The target was a bifunctional nuclease family protein from an Elusimicrobiota bacterium, and the sequence used may be a single domain of it. The binder was a nanobody of 113 residues, a single antibody domain that reaches its target mainly through three loops, CDR1, CDR2 and CDR3. Residues of both chains are numbered sequentially along the sequences shown.

Target sequence: MAVETRIYSLANVGGQAVLVLEEVNGPRLLPVWIGLYEGGSIGMALAGQKFPRPLTHDLLLDALEKLGATLDKVVITELKDSTFFAEVHLARPVGPLVLDARPSDSIALAVRRNRPIFVAEAVFEACPPLLKPISDEEVEDFKKKLDTMTPEDFFRDLKKKGDAPGDSGSDAP

Starting nanobody: QVQLQESGGGLVQPGGSLRLSCAASGTYIGVIDVGWYRQAPGKERELVASIFSLGGKKYAESVEGRFTISRDNVKNTLYLQMNSLKPEDTAMYYCRDEFTESWGQGTQVTVSS

The site on the target combined a strand (I7 to N12, with A17 nearby), a helical stretch from L36 to A47 with the adjoining loop residues Q49 and F51, and a second helix contributing V139, E140, F142 and K143. Much of this surface was nonpolar, with charge concentrated at E140 and K143.

In the starting design, CDR1 lay along the strand and the first helix. Binder Y28 rested on target L46 and A47, V31 touched I7 and L46 and paired backbone to backbone with L10, and D33 formed a salt bridge with K143. In CDR2, F52 sat against K143, S53 hydrogen-bonded to S9, and L54 contacted Y8 and F142. In CDR3, F99 filled a pocket lined by L10, A11, N12, A17, L36 and G39.

Structures and outcomes alike were computed: a prediction model's view of the interface, not a binding experiment, settled how each mutant was judged. Each mutant was compared with the running best, which at first was the starting design.

### Mutant 1: V31->L

Incorporating V31->L was predicted to reduce affinity, by a large margin, and the running best stayed as it was. V31 had touched target I7 and L46 and paired with the L10 backbone. With L31, the model could not place the binder with confidence, so no new contacts can be read. Leucine is larger than valine, and the spot may have had little room to spare.

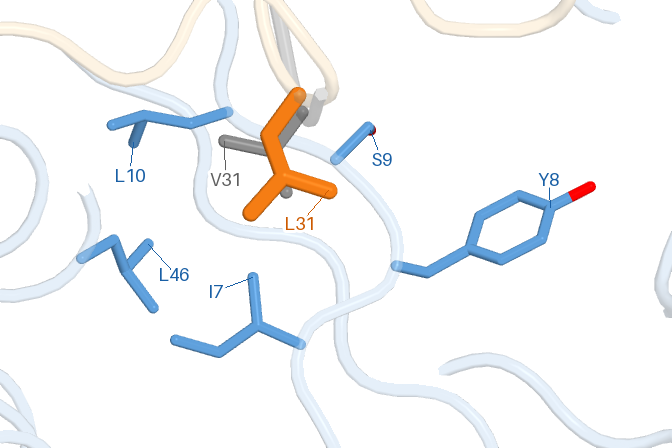
Close-up of V31->L, with the old side chain in gray, the new one in orange and target residues I7, Y8, S9, L10 and L46 in blue. In every panel, a dashed line is a polar contact in that particular model; the text counts only contacts that most of the models share.

### Mutant 2: V31->Y

The V31->Y variant's predicted affinity for the target decreased, again by a large margin, and the mutation was dropped. Y31 kept V31's contacts with target I7 and L46 and the backbone pairing with L10, but binder S53 lost its hydrogen bond to S9. As with leucine, the added bulk was probably poorly tolerated here.

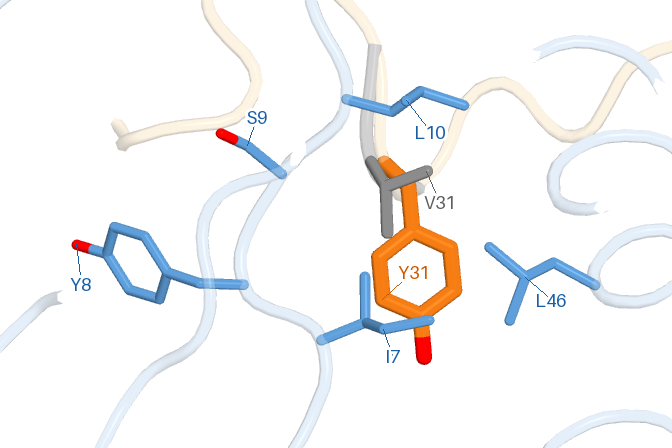
Close-up of V31->Y beside target residues I7, Y8, S9, L10 and L46.

### Mutant 3: E98->D

If E98->D was introduced, the predicted verdict for binding was no change, and the running best was kept. This CDR3 residue only grazed target N12, both as glutamate and as aspartate. The mutation shortened the side chain but preserved its negative charge, at a position with little contact to lose.

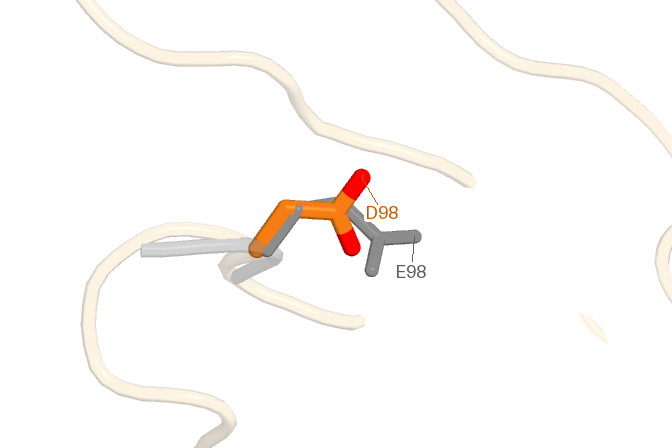
Close-up of E98->D, where no target residue is close enough to be drawn.

### Mutant 4: Y28->T

The model suggested that Y28->T left affinity for the target lower than before, and the running best was unchanged. The Y28 ring had rested on target L46 and A47. T28 instead made a side-chain hydrogen bond to the backbone of A47. That polar contact apparently did not make up for the lost aromatic surface.

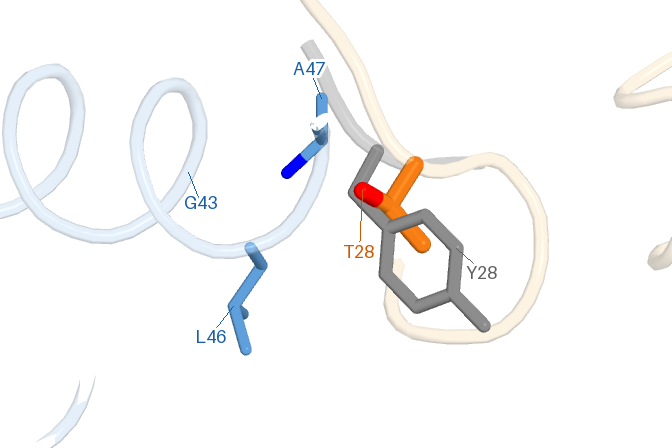
Close-up of Y28->T beside target residues G43, L46 and A47.

### Mutant 5: Y28->F

The variant Y28->F was predicted to be neutral for binding, and it was not carried forward. F28 lay against target L46 and A47 just as Y28 had. Phenylalanine is tyrosine without the hydroxyl, so the ring was probably the part that mattered at this nonpolar patch.

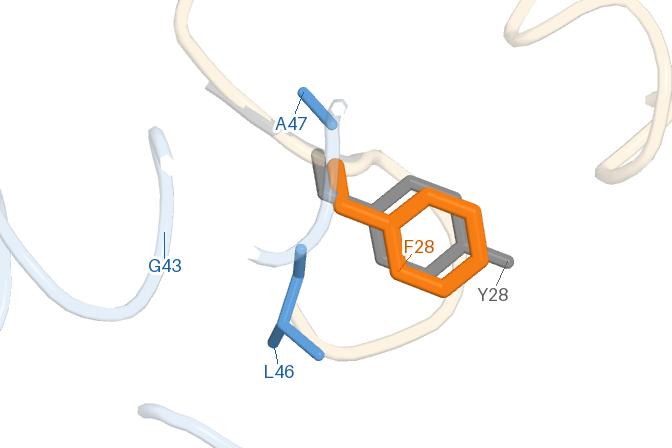
Close-up of Y28->F beside target residues G43, L46 and A47.

### Mutant 6: Y28->R

Incorporating Y28->R was predicted to reduce affinity, and the running best stood. R28 still reached target L46 but no longer touched A47. Arginine is long enough to span the patch, but it brings a positive charge and no aromatic ring, a likely poor match for two nonpolar neighbors.

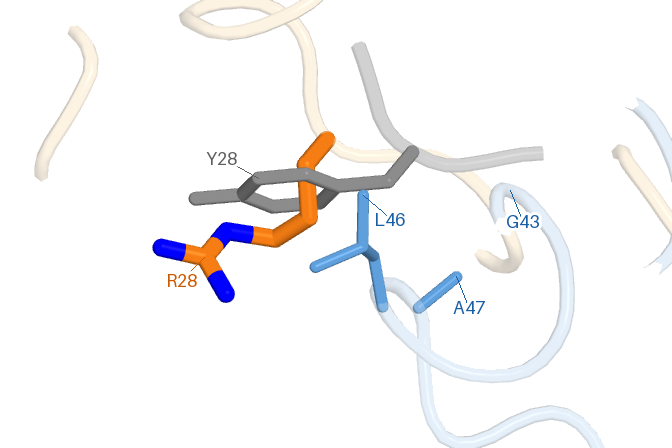
Close-up of Y28->R beside target residues G43, L46 and A47.

### Mutant 7: Y28->D

The Y28->D variant's predicted affinity for the target decreased, and the mutation was discarded. D28 was still listed against both L46 and A47, so the contacts alone do not show the loss. A small, charged side chain probably gained less from these nonpolar residues than an aromatic ring did.

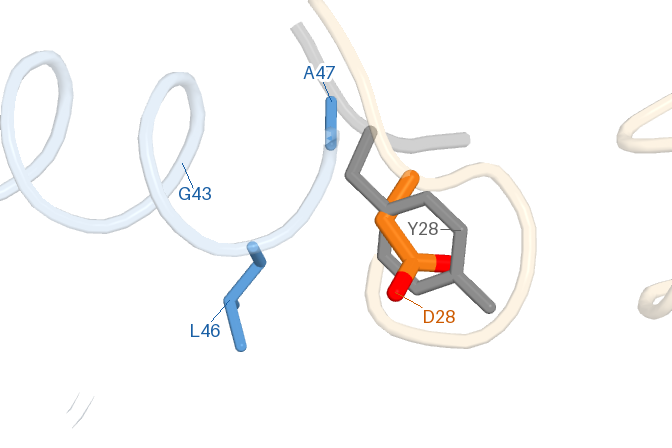
Close-up of Y28->D beside target residues G43, L46 and A47.

### Mutant 8: D33->V

If D33->V was introduced, the predicted verdict for binding was impairment, and a large one, so the running best remained. D33 had formed a salt bridge with target K143. Valine carries no charge and cannot replace it, and the model gave no confident placement for the mutant. Losing the partner for K143 is the likely cause.

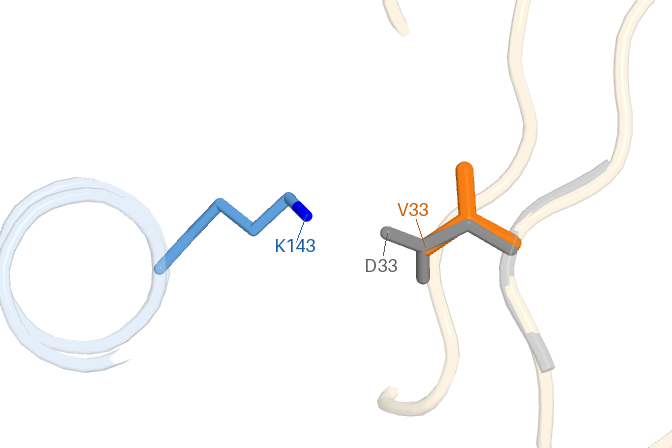
Close-up of D33->V, with the variant laid onto the earlier design's pose, beside target residue K143.

### Mutant 9: F52->W

The model suggested that F52->W left affinity for the target higher than before, and the mutant became the running best. F52 had contacted only K143 on the target. W52 covered V139 and E140 as well, and its larger aromatic surface probably accounts for the gain. One possible cost was that binder D33 now lay close to target D147, which has the same charge.

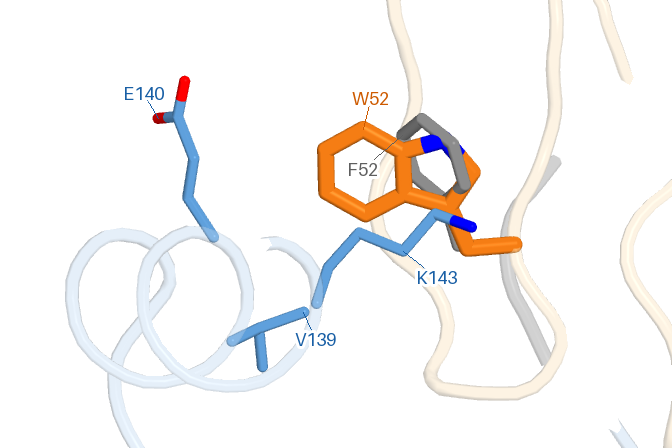
Close-up of F52->W beside target residues V139, E140 and K143.

### Mutant 10: T27->K

The variant T27->K, built on the design with W52, was predicted to be stabilizing for binding, and it became the running best. T27 had barely met target G43 and A47, whereas K27 paired backbone to backbone with L46. Nearby contacts were exchanged too. Binder Q1 took over the backbone hydrogen bond to Q49 from G26, and V2 settled on M44 and A47, while V31 lost L46 and I32 lost its packing against L10. The gain may therefore reflect a shift of the whole region rather than the lysine side chain.

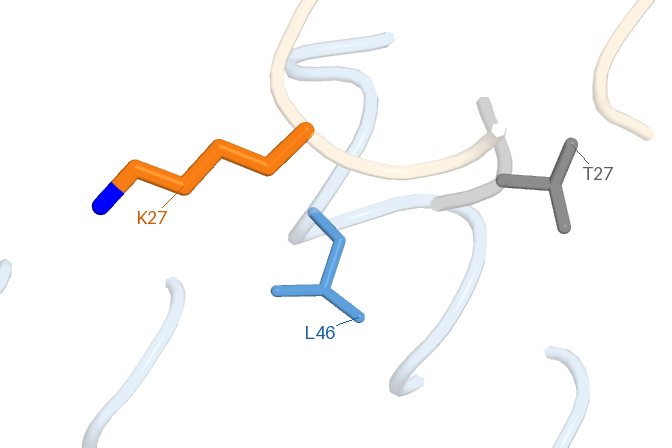
Close-up of T27->K, with the old binder laid onto the new pose, beside target residue L46.

### Mutant 11: E101->Q

Incorporating E101->Q was predicted not to alter affinity, and the running best was kept. In CDR3, both E101 and Q101 only skimmed target N12. The mutation removed a negative charge at nearly constant size, which suggests that the charge did little for binding here.

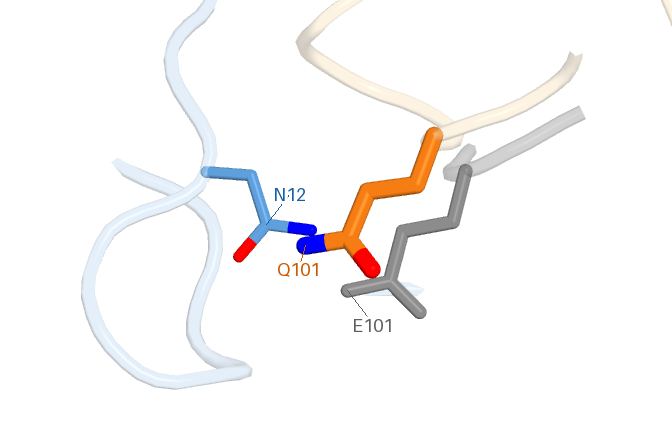
Close-up of E101->Q beside target residue N12.

### Mutant 12: L54->I

The L54->I variant's predicted affinity for the target increased, and the mutant became the running best, now carrying K27, W52 and I54. L54 had contacted target Y8 and F142. I54 kept both, added V139 and K143, and made a backbone hydrogen bond to Y8. Leucine and isoleucine are equally nonpolar and equal in size, so the difference probably lay in shape.

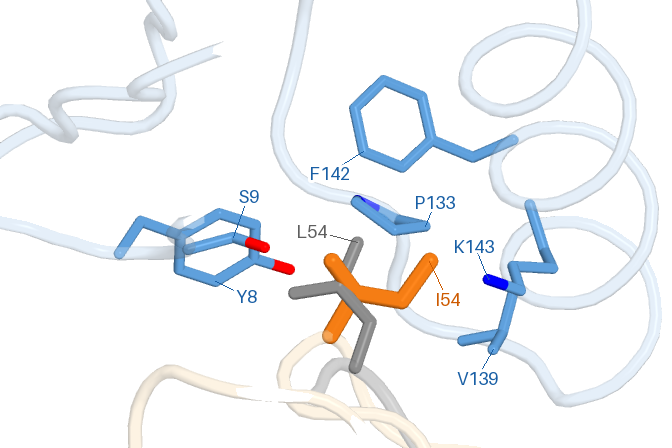
Close-up of L54->I beside target residues Y8, S9, P133, V139, F142 and K143.

### Mutant 13: K27->T

If K27->T was introduced, restoring the original residue, the predicted verdict for binding was no change, and K27 was retained. The backbone pairing with target L46 disappeared, as did the Q1 and V2 contacts. In return, V31 regained L46 and I32 regained L10, although D33 again came close to the like-charged D147. The two arrangements seemed about equally good once I54 was present.

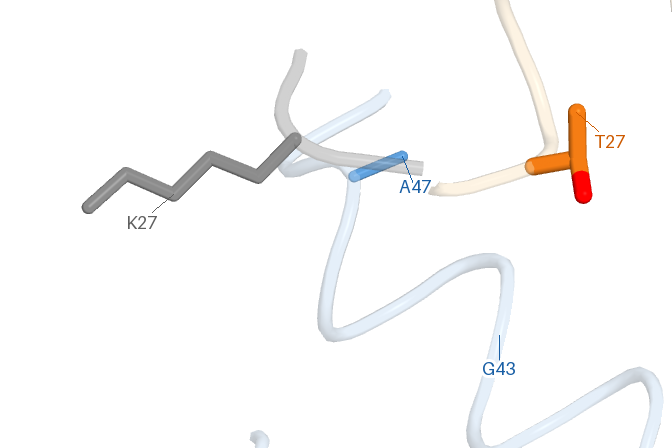
Close-up of K27->T, with the old binder laid onto the new pose, beside target residues G43 and A47.

### Mutant 14: G55->I

The model suggested that G55->I left affinity for the target far lower than before, and the running best was unchanged. G55, in CDR2, had only just met target V139. With I55 there was no trustworthy placement of the binder. Glycine has no side chain, so the sudden bulk was probably too much for this tight part of the interface.

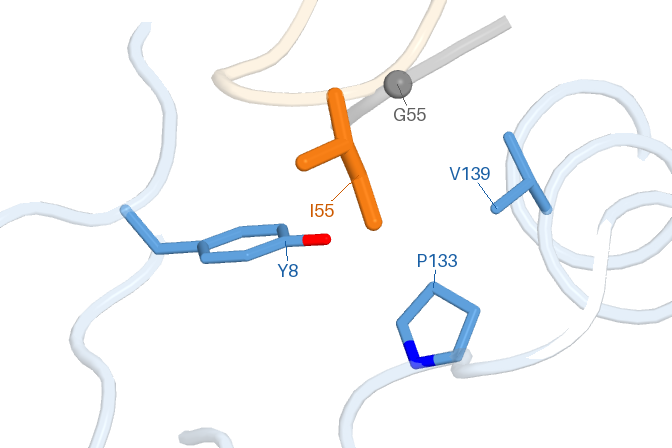
Close-up of G55->I beside target residues Y8, P133 and V139.

### Mutant 15: G56->Q

The variant G56->Q was predicted to be destabilizing for binding, and it was set aside. G56 had made only slight contact with target V139. Q56 reached V139, E140 and K143 and hydrogen-bonded to E140. On contacts alone this looked like a gain, so they do not explain the result.

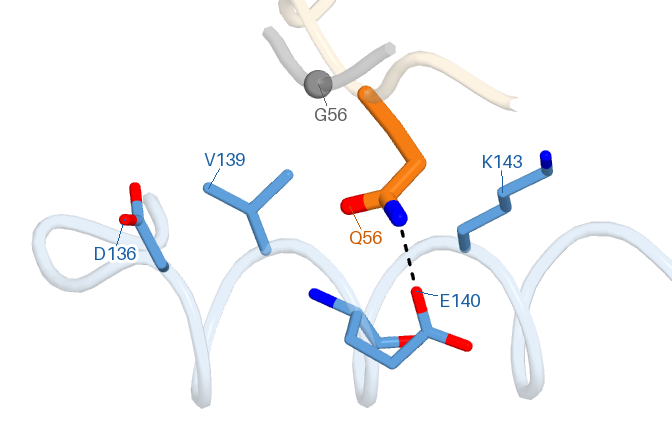
Close-up of G56->Q beside target residues D136, V139, E140 and K143.

### Mutant 16: D33->N

Incorporating D33->N was predicted to reduce affinity by a large margin, and D33 was kept. The salt bridge to target K143 was lost, N33 held no steady contact of its own, and W52 let go of V139. Asparagine nearly matches aspartate in size but lacks its charge, so the charge itself was probably what counted.

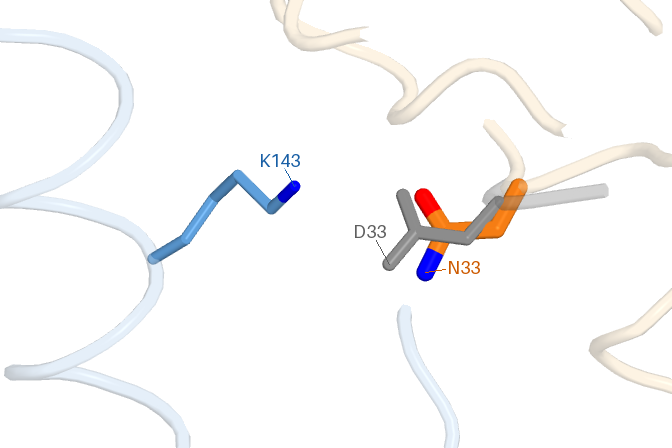
Close-up of D33->N beside target residue K143.

### Mutant 17: I32->V

The I32->V variant's predicted affinity for the target was maintained, and the running best stayed in place. Both I32 and V32 made only marginal contact with target L10. Valine is slightly smaller and just as nonpolar, a minor change where little was at stake.

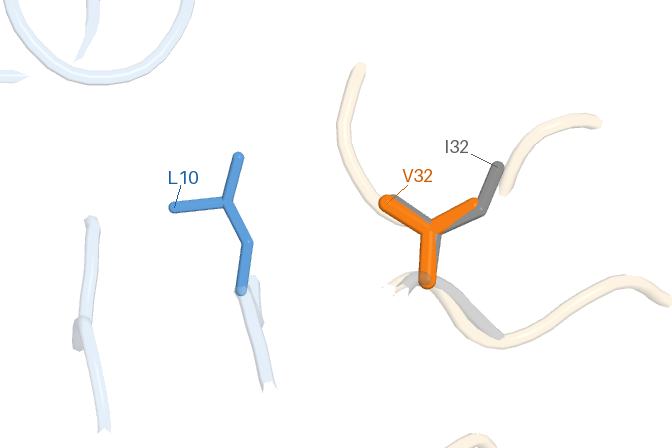
Close-up of I32->V beside target residue L10.

### The best design

The overall best was the design carrying T27->K + F52->W + L54->I, which was predicted to be far better than the starting nanobody.

Sequence of the best design: QVQLQESGGGLVQPGGSLRLSCAASGKYIGVIDVGWYRQAPGKERELVASIWSIGGKKYAESVEGRFTISRDNVKNTLYLQMNSLKPEDTAMYYCRDEFTESWGQGTQVTVSS

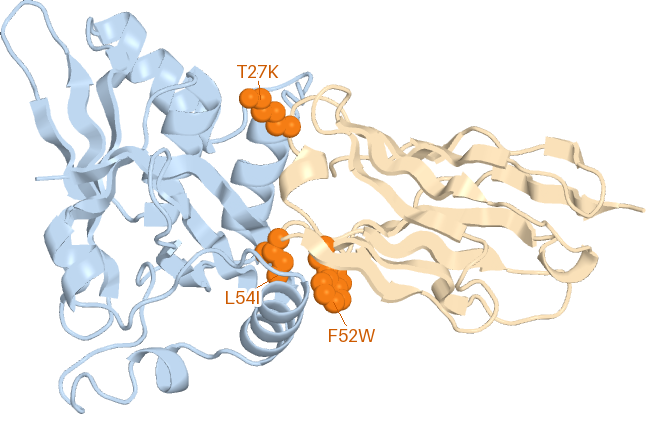
The whole final complex, with the target in pale blue, the binder in pale orange and the side chains that differ from the start as orange spheres.

### What this target wants from a binder

The predictions favored a negative charge at binder position 33, facing target K143; neither a nonpolar nor a neutral polar replacement sufficed. At position 28 they favored an aromatic ring over L46 and A47, with or without a hydroxyl, and disfavored threonine, arginine and aspartate. Position 31 favored compact valine over the larger leucine and tyrosine.

In CDR2, a broad tryptophan at position 52 suited V139, E140 and K143, and isoleucine at 54 did better than leucine beside Y8 and F142. Glycine was preferred at 55 and 56, and at 56 even added contacts brought no benefit. Lysine at 27 deserves caution, since it helped when introduced but could later be reversed without a clear loss. Positions 32, 98 and 101 tolerated the one conservative mutation tried at each.

F99 and S53 were never varied. The many contacts of F99 suggest that a large aromatic residue belongs in its pocket, but that remains untested even by prediction.